# A Nanobody on a Helical, Alanine-Rich Face: A Study in Side-Chain Fit

## The starting design and how it sits

The target is a DUF982 domain-containing protein from Rhizobiaceae, and the binder is a nanobody, a single antibody domain that reads its target mainly through three loops, CDR1, CDR2 and CDR3. Residues are numbered sequentially along each chain shown.

Target sequence: MSSDIWERSIELIDCDDHFRTVKNTREAVEFLLTSWSGQKGPAYAAARKACLRALEGKKPDIDPQAAFIAAAAESGILRAN

Starting nanobody: DVQLVESGGGLVQPGGSLRLSCAASGDLKGIILQGWYRQAPGKQRELVATIFKSDIIIYADSVKGRFTISRDNAKNTVYLQMNSLRPEDTAVYYCNALPIGPDGRFVFYWGQGTLVTVSS

Predicted complex (target, then binder):
């Protein structure tokens, strides 16, 4: 329940320059902790906090998917159109 | 498609202020965040401020207390009020938006940028 599947998946570039797809909060936390290749600025910190709170079953201040996307944009690893 | 048009850049003395505007048009459905980035010559583009659909705001540490992001949803316009400007704030400022594109994926859109120069 607290780790709901995201209706829209997020495509990213990992540290090996491969495209990765993230579909839920659990995968987002895994990517944030193990595969993040960009700068870890304030949006990254917010994404870690929001996603970890959601996995703990708590209500985060920011929607985890939105926070994750902001972090990816901050680091330049979000797949662009 | 979404179009973003920045305005309000220019030359200003240290300690001065500028207000940037970003007018959005086109298919604005599903926007979940909007924001401002900047790129100084020879540097990577960096986040300045992001505002979420929920109105929660993130600022870069270097601009906290000096810059304020705001949004007028009726006009589809995002603003960046920049106070106490410093020479290190000199950069091309880009607004962005993250709507859902026609294929149902998140599509990141950028404006063309507006130059802010802070110099004596």
């Amino acid at each position: 329940m607290s780790s709901d599947i995201w209706e829209r998946s997020i495509e990213l570039i990992d540290c090996d320059d491969h495209f990765r797809t993230v579909k839920n909060t659990r995968e987002a936390v895994e990517f944030l902790l193990t595969s993040w290749s960009g700068q870890k600025g304030p949006a990254y910190a917010a994404a870690r906090k929001a996603c970890l709170r959601a996995l703990e079953g708590k209500k985060p201040d920011i929607d985890p998917q939105a926070a994750f996307i902001a972090a990816a944009a901050e680091s330049g690893i979000l797949r662009a159109n | 498609d979404v179009q973003l048009v920045e305005s309000g850049g220019g030359l200003v003395q240290p300690g001065g202020s500028l207000r940037l505007s970003c007018a959005a048009s086109g298919d604005l459905k599903g926007i979940i965040l909007q924001g401002w980035y900047r790129q100084a010559p020879g540097k990577q583009r960096e986040l300045v401020a992001t505002i979420f659909k929920s109105d929660i705001i993130i600022y870069a540490d270097s601009v906290k207390g000096r810059f304020t992001i705001s949004r007028d949803n009726a006009k589809n316009t995002v603003y960046l009020q920049m106070n106490s400007l410093r020479p290190e704030d000199t950069a091309v400022y880009y607004c962005n938006a993250l709507p859902i594109g026609p294929d149902g994926r998140f599509v990141f859109y950028w404006g063309q940028g507006t130059l802010v120069t802070v110099s004596s």

The nanobody lies across target helices whose exposed face is largely small and apolar: Ala66, Ala67, Ile69, Ala70 and Ala73. In CDR1, Ile32 and Leu33 rest on target Ala66 and Ala70. In CDR2, Phe52 covers Ile62, Ala66, Ala67 and Ala70 of the target, Ile58 meets Pro42 and Ala43, and Ile56 lies against Asp61 and Ile62. CDR3 runs along a more polar edge. There, Ile100 and Phe106 contact target Arg8, the backbone of Gly104 hydrogen-bonds to Arg8, and Arg105 pairs with target Glu11 but also lies near the like-charged Arg79. Phe108 reaches Ala73 and Leu78.

The structures are computed, and so are the outcomes: each verdict on binding comes from a structure prediction model's scoring of the interface, not from a measurement. Each design below is compared with the working design, the best so far.

## CDR1 and CDR2 over the helices

The first design carries L33S/I100M, and the pair is predicted to impair binding. Leu33 packs on target Ala70 and Ile100 on target Arg8; the model settles on no reliable position for either Ser33 or Met100. Serine is small and polar, so it probably suits the apolar Ala70 less well than leucine, but the two replacements cannot be separated. The working design stays as it was.

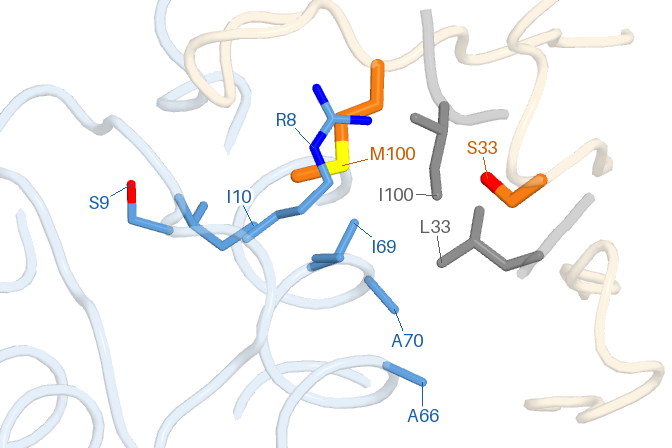
L33S and I100M in CDR1 and CDR3, with target residues Arg8, Ile69 and Ala70 among those drawn; the old side chains are gray, the new ones orange and the target's residues blue. Each close-up shows one of several predicted models, with close polar atoms joined by dashes; a bond that most other predictions lack is treated as absent in the text.

The next design makes one replacement in CDR2, I56A, and is predicted to improve binding by a large margin. Ile56 packs on target Asp61 and Ile62, whereas Ala56 only grazes Ile62. Contact is lost, so the contacts do not explain the gain; one inference is that a bulky apolar side chain is a poor neighbor for the charged Asp61. Ala56 is carried forward.

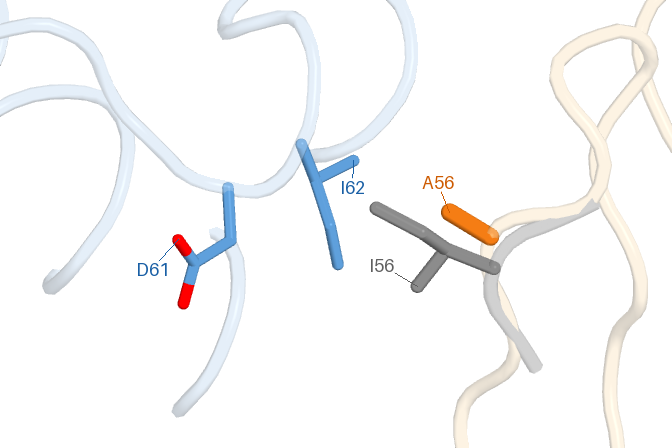
I56A in CDR2, beside target residues Asp61 and Ile62.

With L33F/F106Y, binding is predicted to be essentially unchanged. Phe33 keeps target Ala70 and adds Ile69, as a larger apolar ring might. Tyr106 holds Arg8, Ile10 and Ile69 of the target but gives up Leu78, and the neighboring Arg105 no longer packs on target Asn81. These gains and losses may offset each other. Neither replacement is kept.

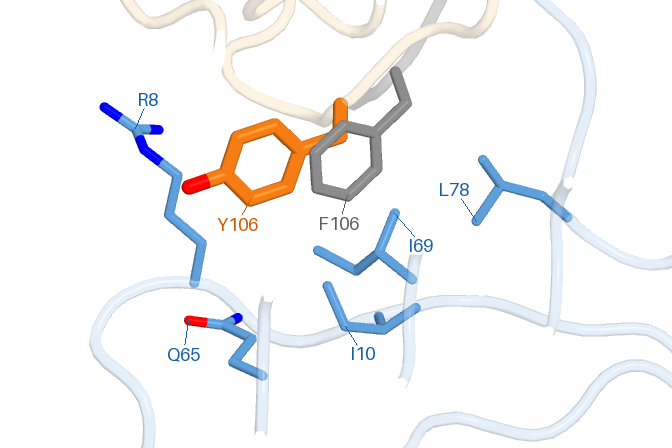
F106Y in CDR3, near target residues Arg8, Ile10, Gln65, Ile69 and Leu78.

## The CDR3 turn beside Arg8

I100P/G104N is predicted to be harmless, neither a gain nor a loss. Pro100 has only a light touch on target Arg8, where Ile100 packed, and Asn104 brushes Arg8 and Ser9 much as Gly104 did. Meanwhile the backbones of Asp103 and Arg105 gain hydrogen bonds to Arg8, which may make up for the lost packing. The working design keeps Ile100 and Gly104.

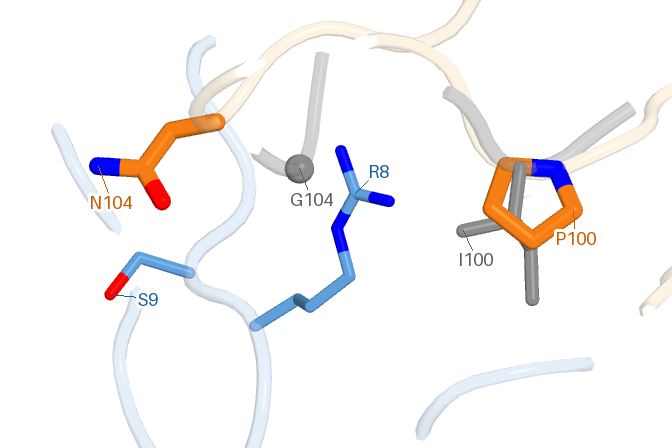
I100P and G104N in the CDR3 turn, beside target residues Arg8 and Ser9.

G104E, tested alone, is predicted to bind worse. Gly104 lightly touches target Arg8 and Ser9, while Glu104 packs on Arg8. Opposite charges should attract, so the visible contact does not explain the loss; the cost may lie in fitting a larger side chain where glycine had none. Gly104 remains.

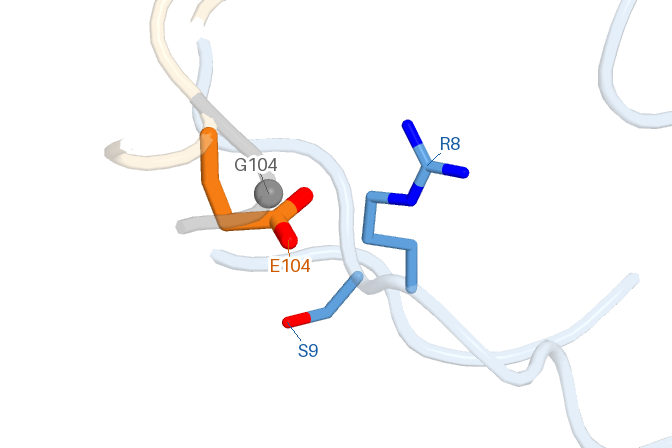
G104E in CDR3, facing target residues Arg8 and Ser9.

L33P/I100V is inferior by the score. Val100 still packs on target Arg8, as Ile100 does, but Pro33 loses Ala70 and merely skims Ala66 and Ile69. The visible loss is therefore in CDR1, where proline's compact ring probably fills less space than leucine, though the pairing leaves the blame unproven. Both replacements are dropped.

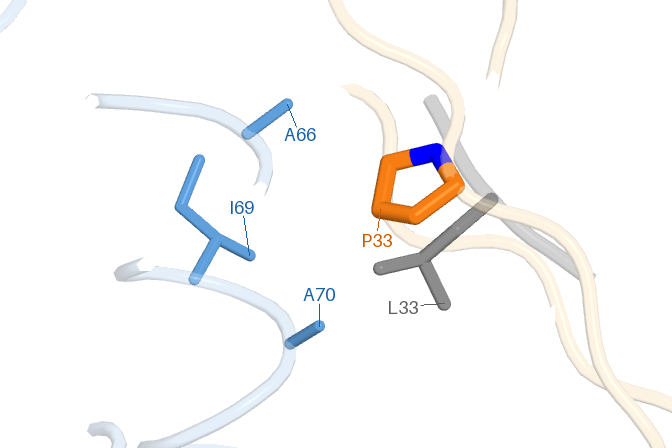
L33P in CDR1, over target residues Ala66, Ile69 and Ala70.

For L98F/D103S, the prediction is no real change. Leu98 packs on target Leu78, and the larger Phe98 reaches both Ile69 and Leu78. Ser103 loses the faint touch that Asp103 had on target Asn81. Elsewhere, Ile58 lets go of target Ala43 and Phe106 of Leu78, so the added aromatic contact may simply be paid for nearby. The working design is unaltered.

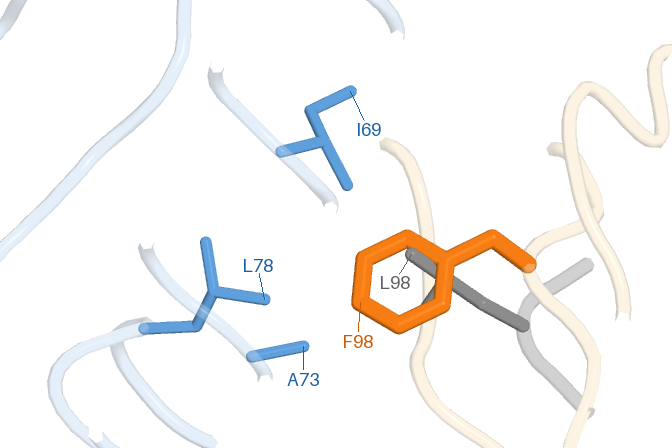
L98F in CDR3, near target residues Ile69, Ala73 and Leu78.

## Where CDR1 and CDR3 meet the apolar face

L33F/F108I is predicted to be helpful, a plain gain. Phe33 packs on target Ile69 and Ala70, where Leu33 had only Ala70; Ile108 packs on Ala73 and Leu78, where Phe108 had only Ala73. Phe106 also gains target Gln65. Against this, Leu47 loses Glu74, Ile100 loses Arg8, and Arg105 loses its salt bridge with Glu11. Broader apolar contact may outweigh those losses, but the pair shares the credit. Phe33 and Ile108 join the working design.

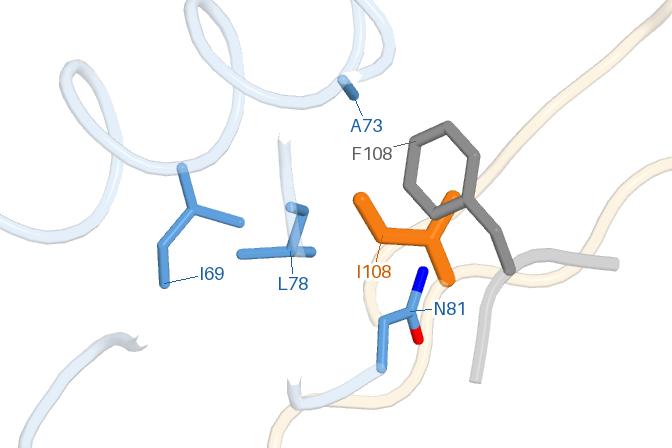
F108I in CDR3, with target residues Ile69, Ala73, Leu78 and Asn81.

D103G/G104N leaves predicted binding about level. The backbone of residue 103 hydrogen-bonds to target Arg8 before and after, so that bond does not need the aspartate side chain. Asn104 loses the backbone bond that Gly104 made to Arg8, keeping light touches on Arg8 and Ser9. The retained bond may be enough to hold this edge. Neither replacement is adopted.

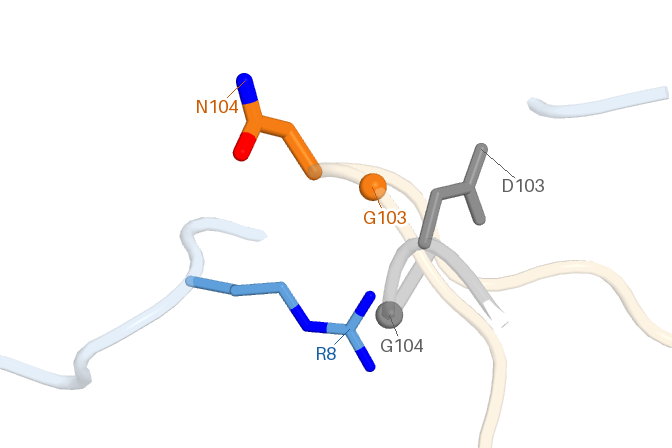
D103G and G104N beside target Arg8, with the old binder laid onto the new pose.

Taken alone, F106Y makes no predicted difference. Tyr106 packs on the same target residues as Phe106, namely Arg8, Ile10, Gln65 and Ile69, and its side chain adds a hydrogen bond to Gln65. Leu47 also regains target Glu74. The extra polar bond evidently earns little in the prediction, perhaps because the ring's packing is already in place. Phe106 stays.

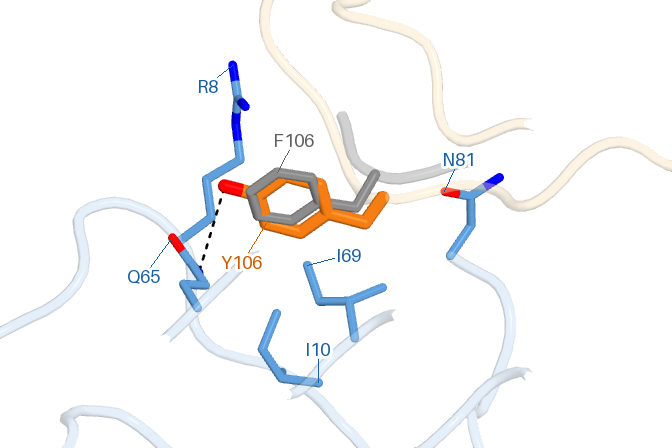
F106Y in CDR3, with target residues Arg8, Ile10, Gln65, Ile69 and Asn81.

S54N/F106Y is likewise predicted to be neutral. In CDR2, Ser54 barely meets target Asp61, while the Asn54 side chain hydrogen-bonds to the backbone of Asp61. Tyr106 again packs as Phe106 does and bonds to target Gln65. Two new polar contacts bring no predicted gain, and the contacts do not show why. The working design is retained.

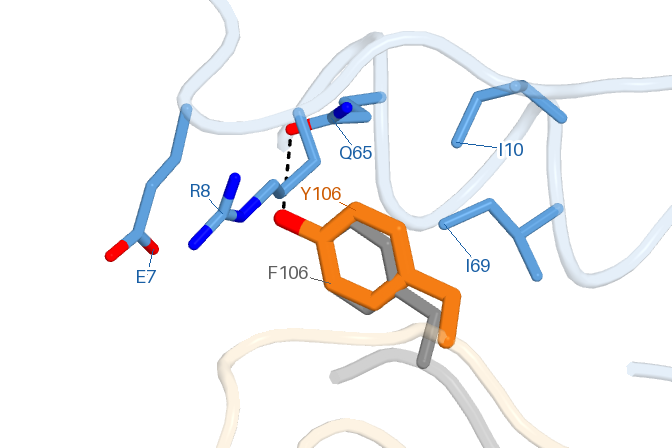
F106Y in CDR3, with target residues Glu7, Arg8, Ile10, Gln65 and Ile69.

I32Q/I108V is predicted to be harmful. Ile32 packs on target Ala66, but Gln32 scarcely reaches it; Val108 keeps Leu78 and loses Ala73. Ile100 regains Arg8, which does not rescue the design. A polar side chain over alanine and a shorter one near Ala73 both plausibly weaken apolar packing, and their shares are unknown. Ile32 and Ile108 stay.

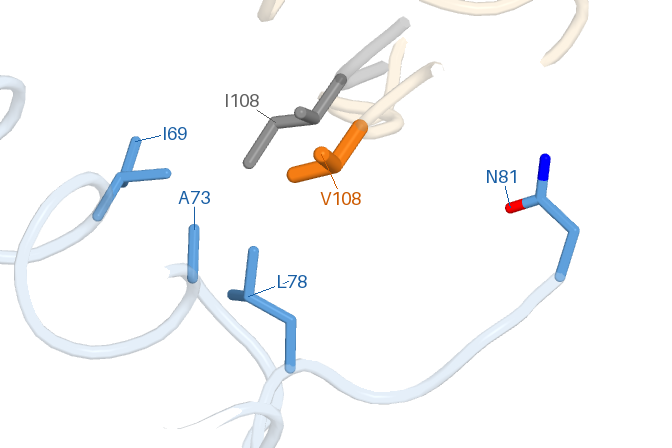
I108V in CDR3, near target residues Ile69, Ala73, Leu78 and Asn81.

## The CDR3 edge along Asn81

P99S/V107Y is predicted to bind better, again by a plain margin. Residue 99 has no steady target contact in either form. Val107 hardly touches target Asn81, whereas Tyr107 packs on it, and Phe106 gains Leu78 and Ala80. Leu47 gains Glu74, while Tyr37 loses both its packing and its hydrogen bond there, and Ala56 loses Ile62. The larger, partly polar tyrosine may suit Asn81 better than valine, but Ser99 cannot be excluded as a contributor. Both replacements are carried forward.

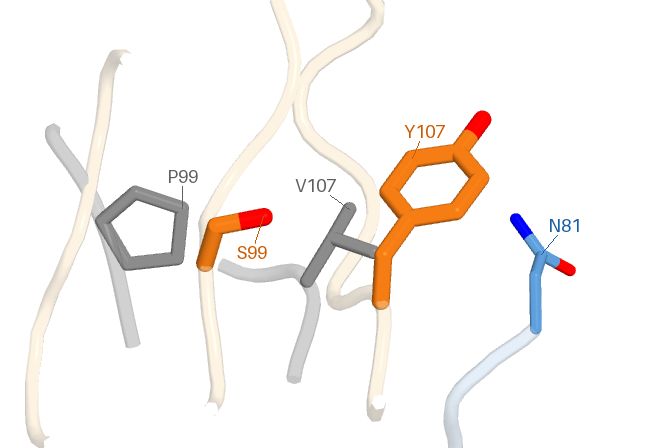
P99S and V107Y in CDR3, with target Asn81.

F106Y/Y107N is predicted to be on a par with the working design. Tyr106 loses target Ile10 but keeps Ile69, Leu78, Ala80 and the backbone-to-backbone hydrogen bond with Asn81. Asn107 exchanges packing on Asn81 for a hydrogen bond to it. Two polar side chains may simply satisfy each other here. Phe106 and Tyr107 remain.

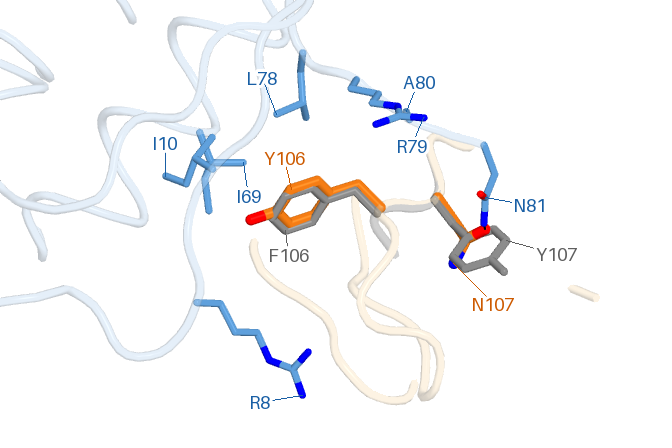
F106Y and Y107N in CDR3, along target residues Ile69, Leu78, Ala80 and Asn81, among others.

## Anchors and tolerant positions

F52L/G104Y brings a large predicted loss. Phe52 spans target Ile62, Ala66, Ala67 and Ala70; Leu52 holds only Ala66. Tyr104 packs on Arg8 but gives up the backbone hydrogen bond there. Ile32 also loses Ala66 and Ile58 loses Ile62, while Ala56 regains Ile62. Leucine probably cannot cover what the broad phenylalanine ring covers, though Tyr104 may share the blame. The pair is rejected.

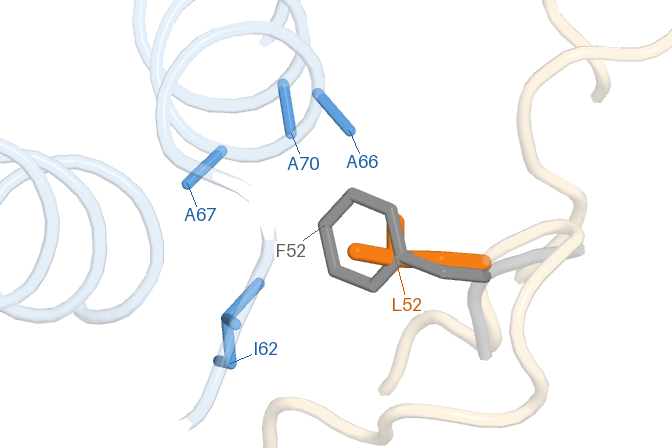
F52L in CDR2, over target residues Ile62, Ala66, Ala67 and Ala70.

I32L/F106Y is predicted to leave binding where it was. Leu32 gives up target Ala66 for a slight touch on Ile69, while Tyr106 keeps all of Phe106's contacts, including the backbone bond with Asn81. Leucine remains apolar, which may be why the shift is tolerated. The working design does not change.

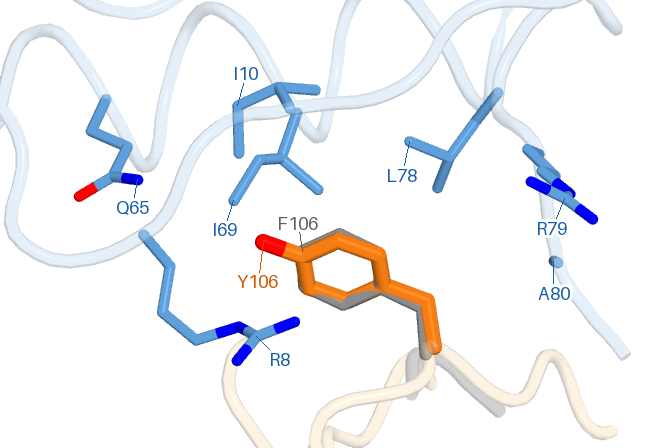
F106Y in CDR3, with target residues Ile10, Ile69, Leu78 and Ala80 among those drawn.

F33R/I58L is predicted to impair binding severely. Phe33 packs on target Ile69 and Ala70, and Ile58 on Pro42, Ala43, Ala46 and Ile62; the model places neither Arg33 nor Leu58 with any confidence. A charged arginine is a likely misfit against Ile69 and Ala70, but Leu58 may contribute. Phe33 and Ile58 are kept.

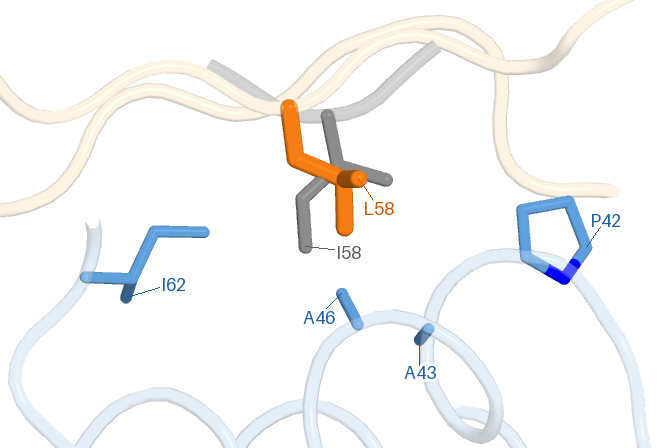
I58L in CDR2, near target residues Pro42, Ala43, Ala46 and Ile62.

F106N, a single replacement, is predicted to be harmless. Asn106 loses target Ile10 and Ile69 but keeps Leu78, Ala80 and the backbone bond with Asn81, and its side chain hydrogen-bonds to the backbone of Arg79. Ile32 shifts from Ala66 to Ile69. The new polar bond may compensate for the lost ring packing. Phe106 stays in place.

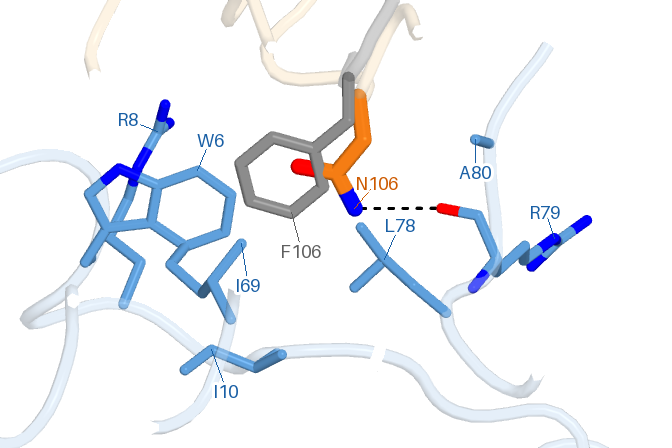
F106N in CDR3, with target residues Ile10, Ile69, Leu78, Arg79 and Ala80 among those drawn.

The overall best is therefore the working design carrying L33F/I56A/P99S/V107Y/F108I, predicted to bind far better than the starting nanobody.

Final nanobody: DVQLVESGGGLVQPGGSLRLSCAASGDLKGIIFQGWYRQAPGKQRELVATIFKSDAIIYADSVKGRFTISRDNAKNTVYLQMNSLRPEDTAVYYCNALSIGPDGRFYIYWGQGTLVTVSS

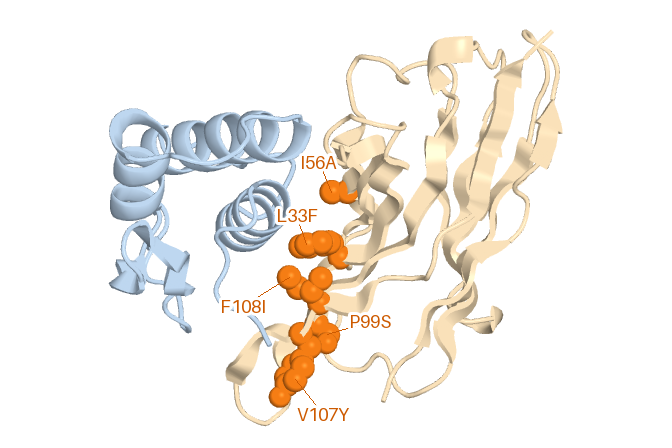
The whole final complex, target in pale blue and binder in pale orange, with the side chains that differ from the start shown as orange spheres.

## What this target wants from a binder

The predictions favor broad apolar side chains over the alanine-rich helices. Phe52 and Ile58 look like anchors, since the designs that replace them lose heavily, although each loss involves a second replacement. Position 33 favors phenylalanine: it appears in a winning pair and a neutral one, while serine, proline and arginine all appear in losing pairs. Position 32 seems to want an apolar residue, with leucine tolerated and glutamine suspect. Isoleucine at 108 has the best support, again only in combination.

Near Asp61, the clearest lesson is to keep position 56 small, because I56A is a large predicted gain on its own. Beside Arg8, glycine at 104 is the safest choice: glutamate alone is harmful, tyrosine belongs to a badly losing pair, and asparagine is neutral in its pairs. Along Asn81, tyrosine at 107 is favored, with asparagine a plausible alternative. Position 106 is forgiving, accepting phenylalanine, tyrosine or asparagine.

What to avoid, on these predictions, is polar or charged side chains against the helical face, and the assumption that every added contact or hydrogen bond helps. Several here bring no predicted gain, and the largest single-replacement gain comes with less contact, not more.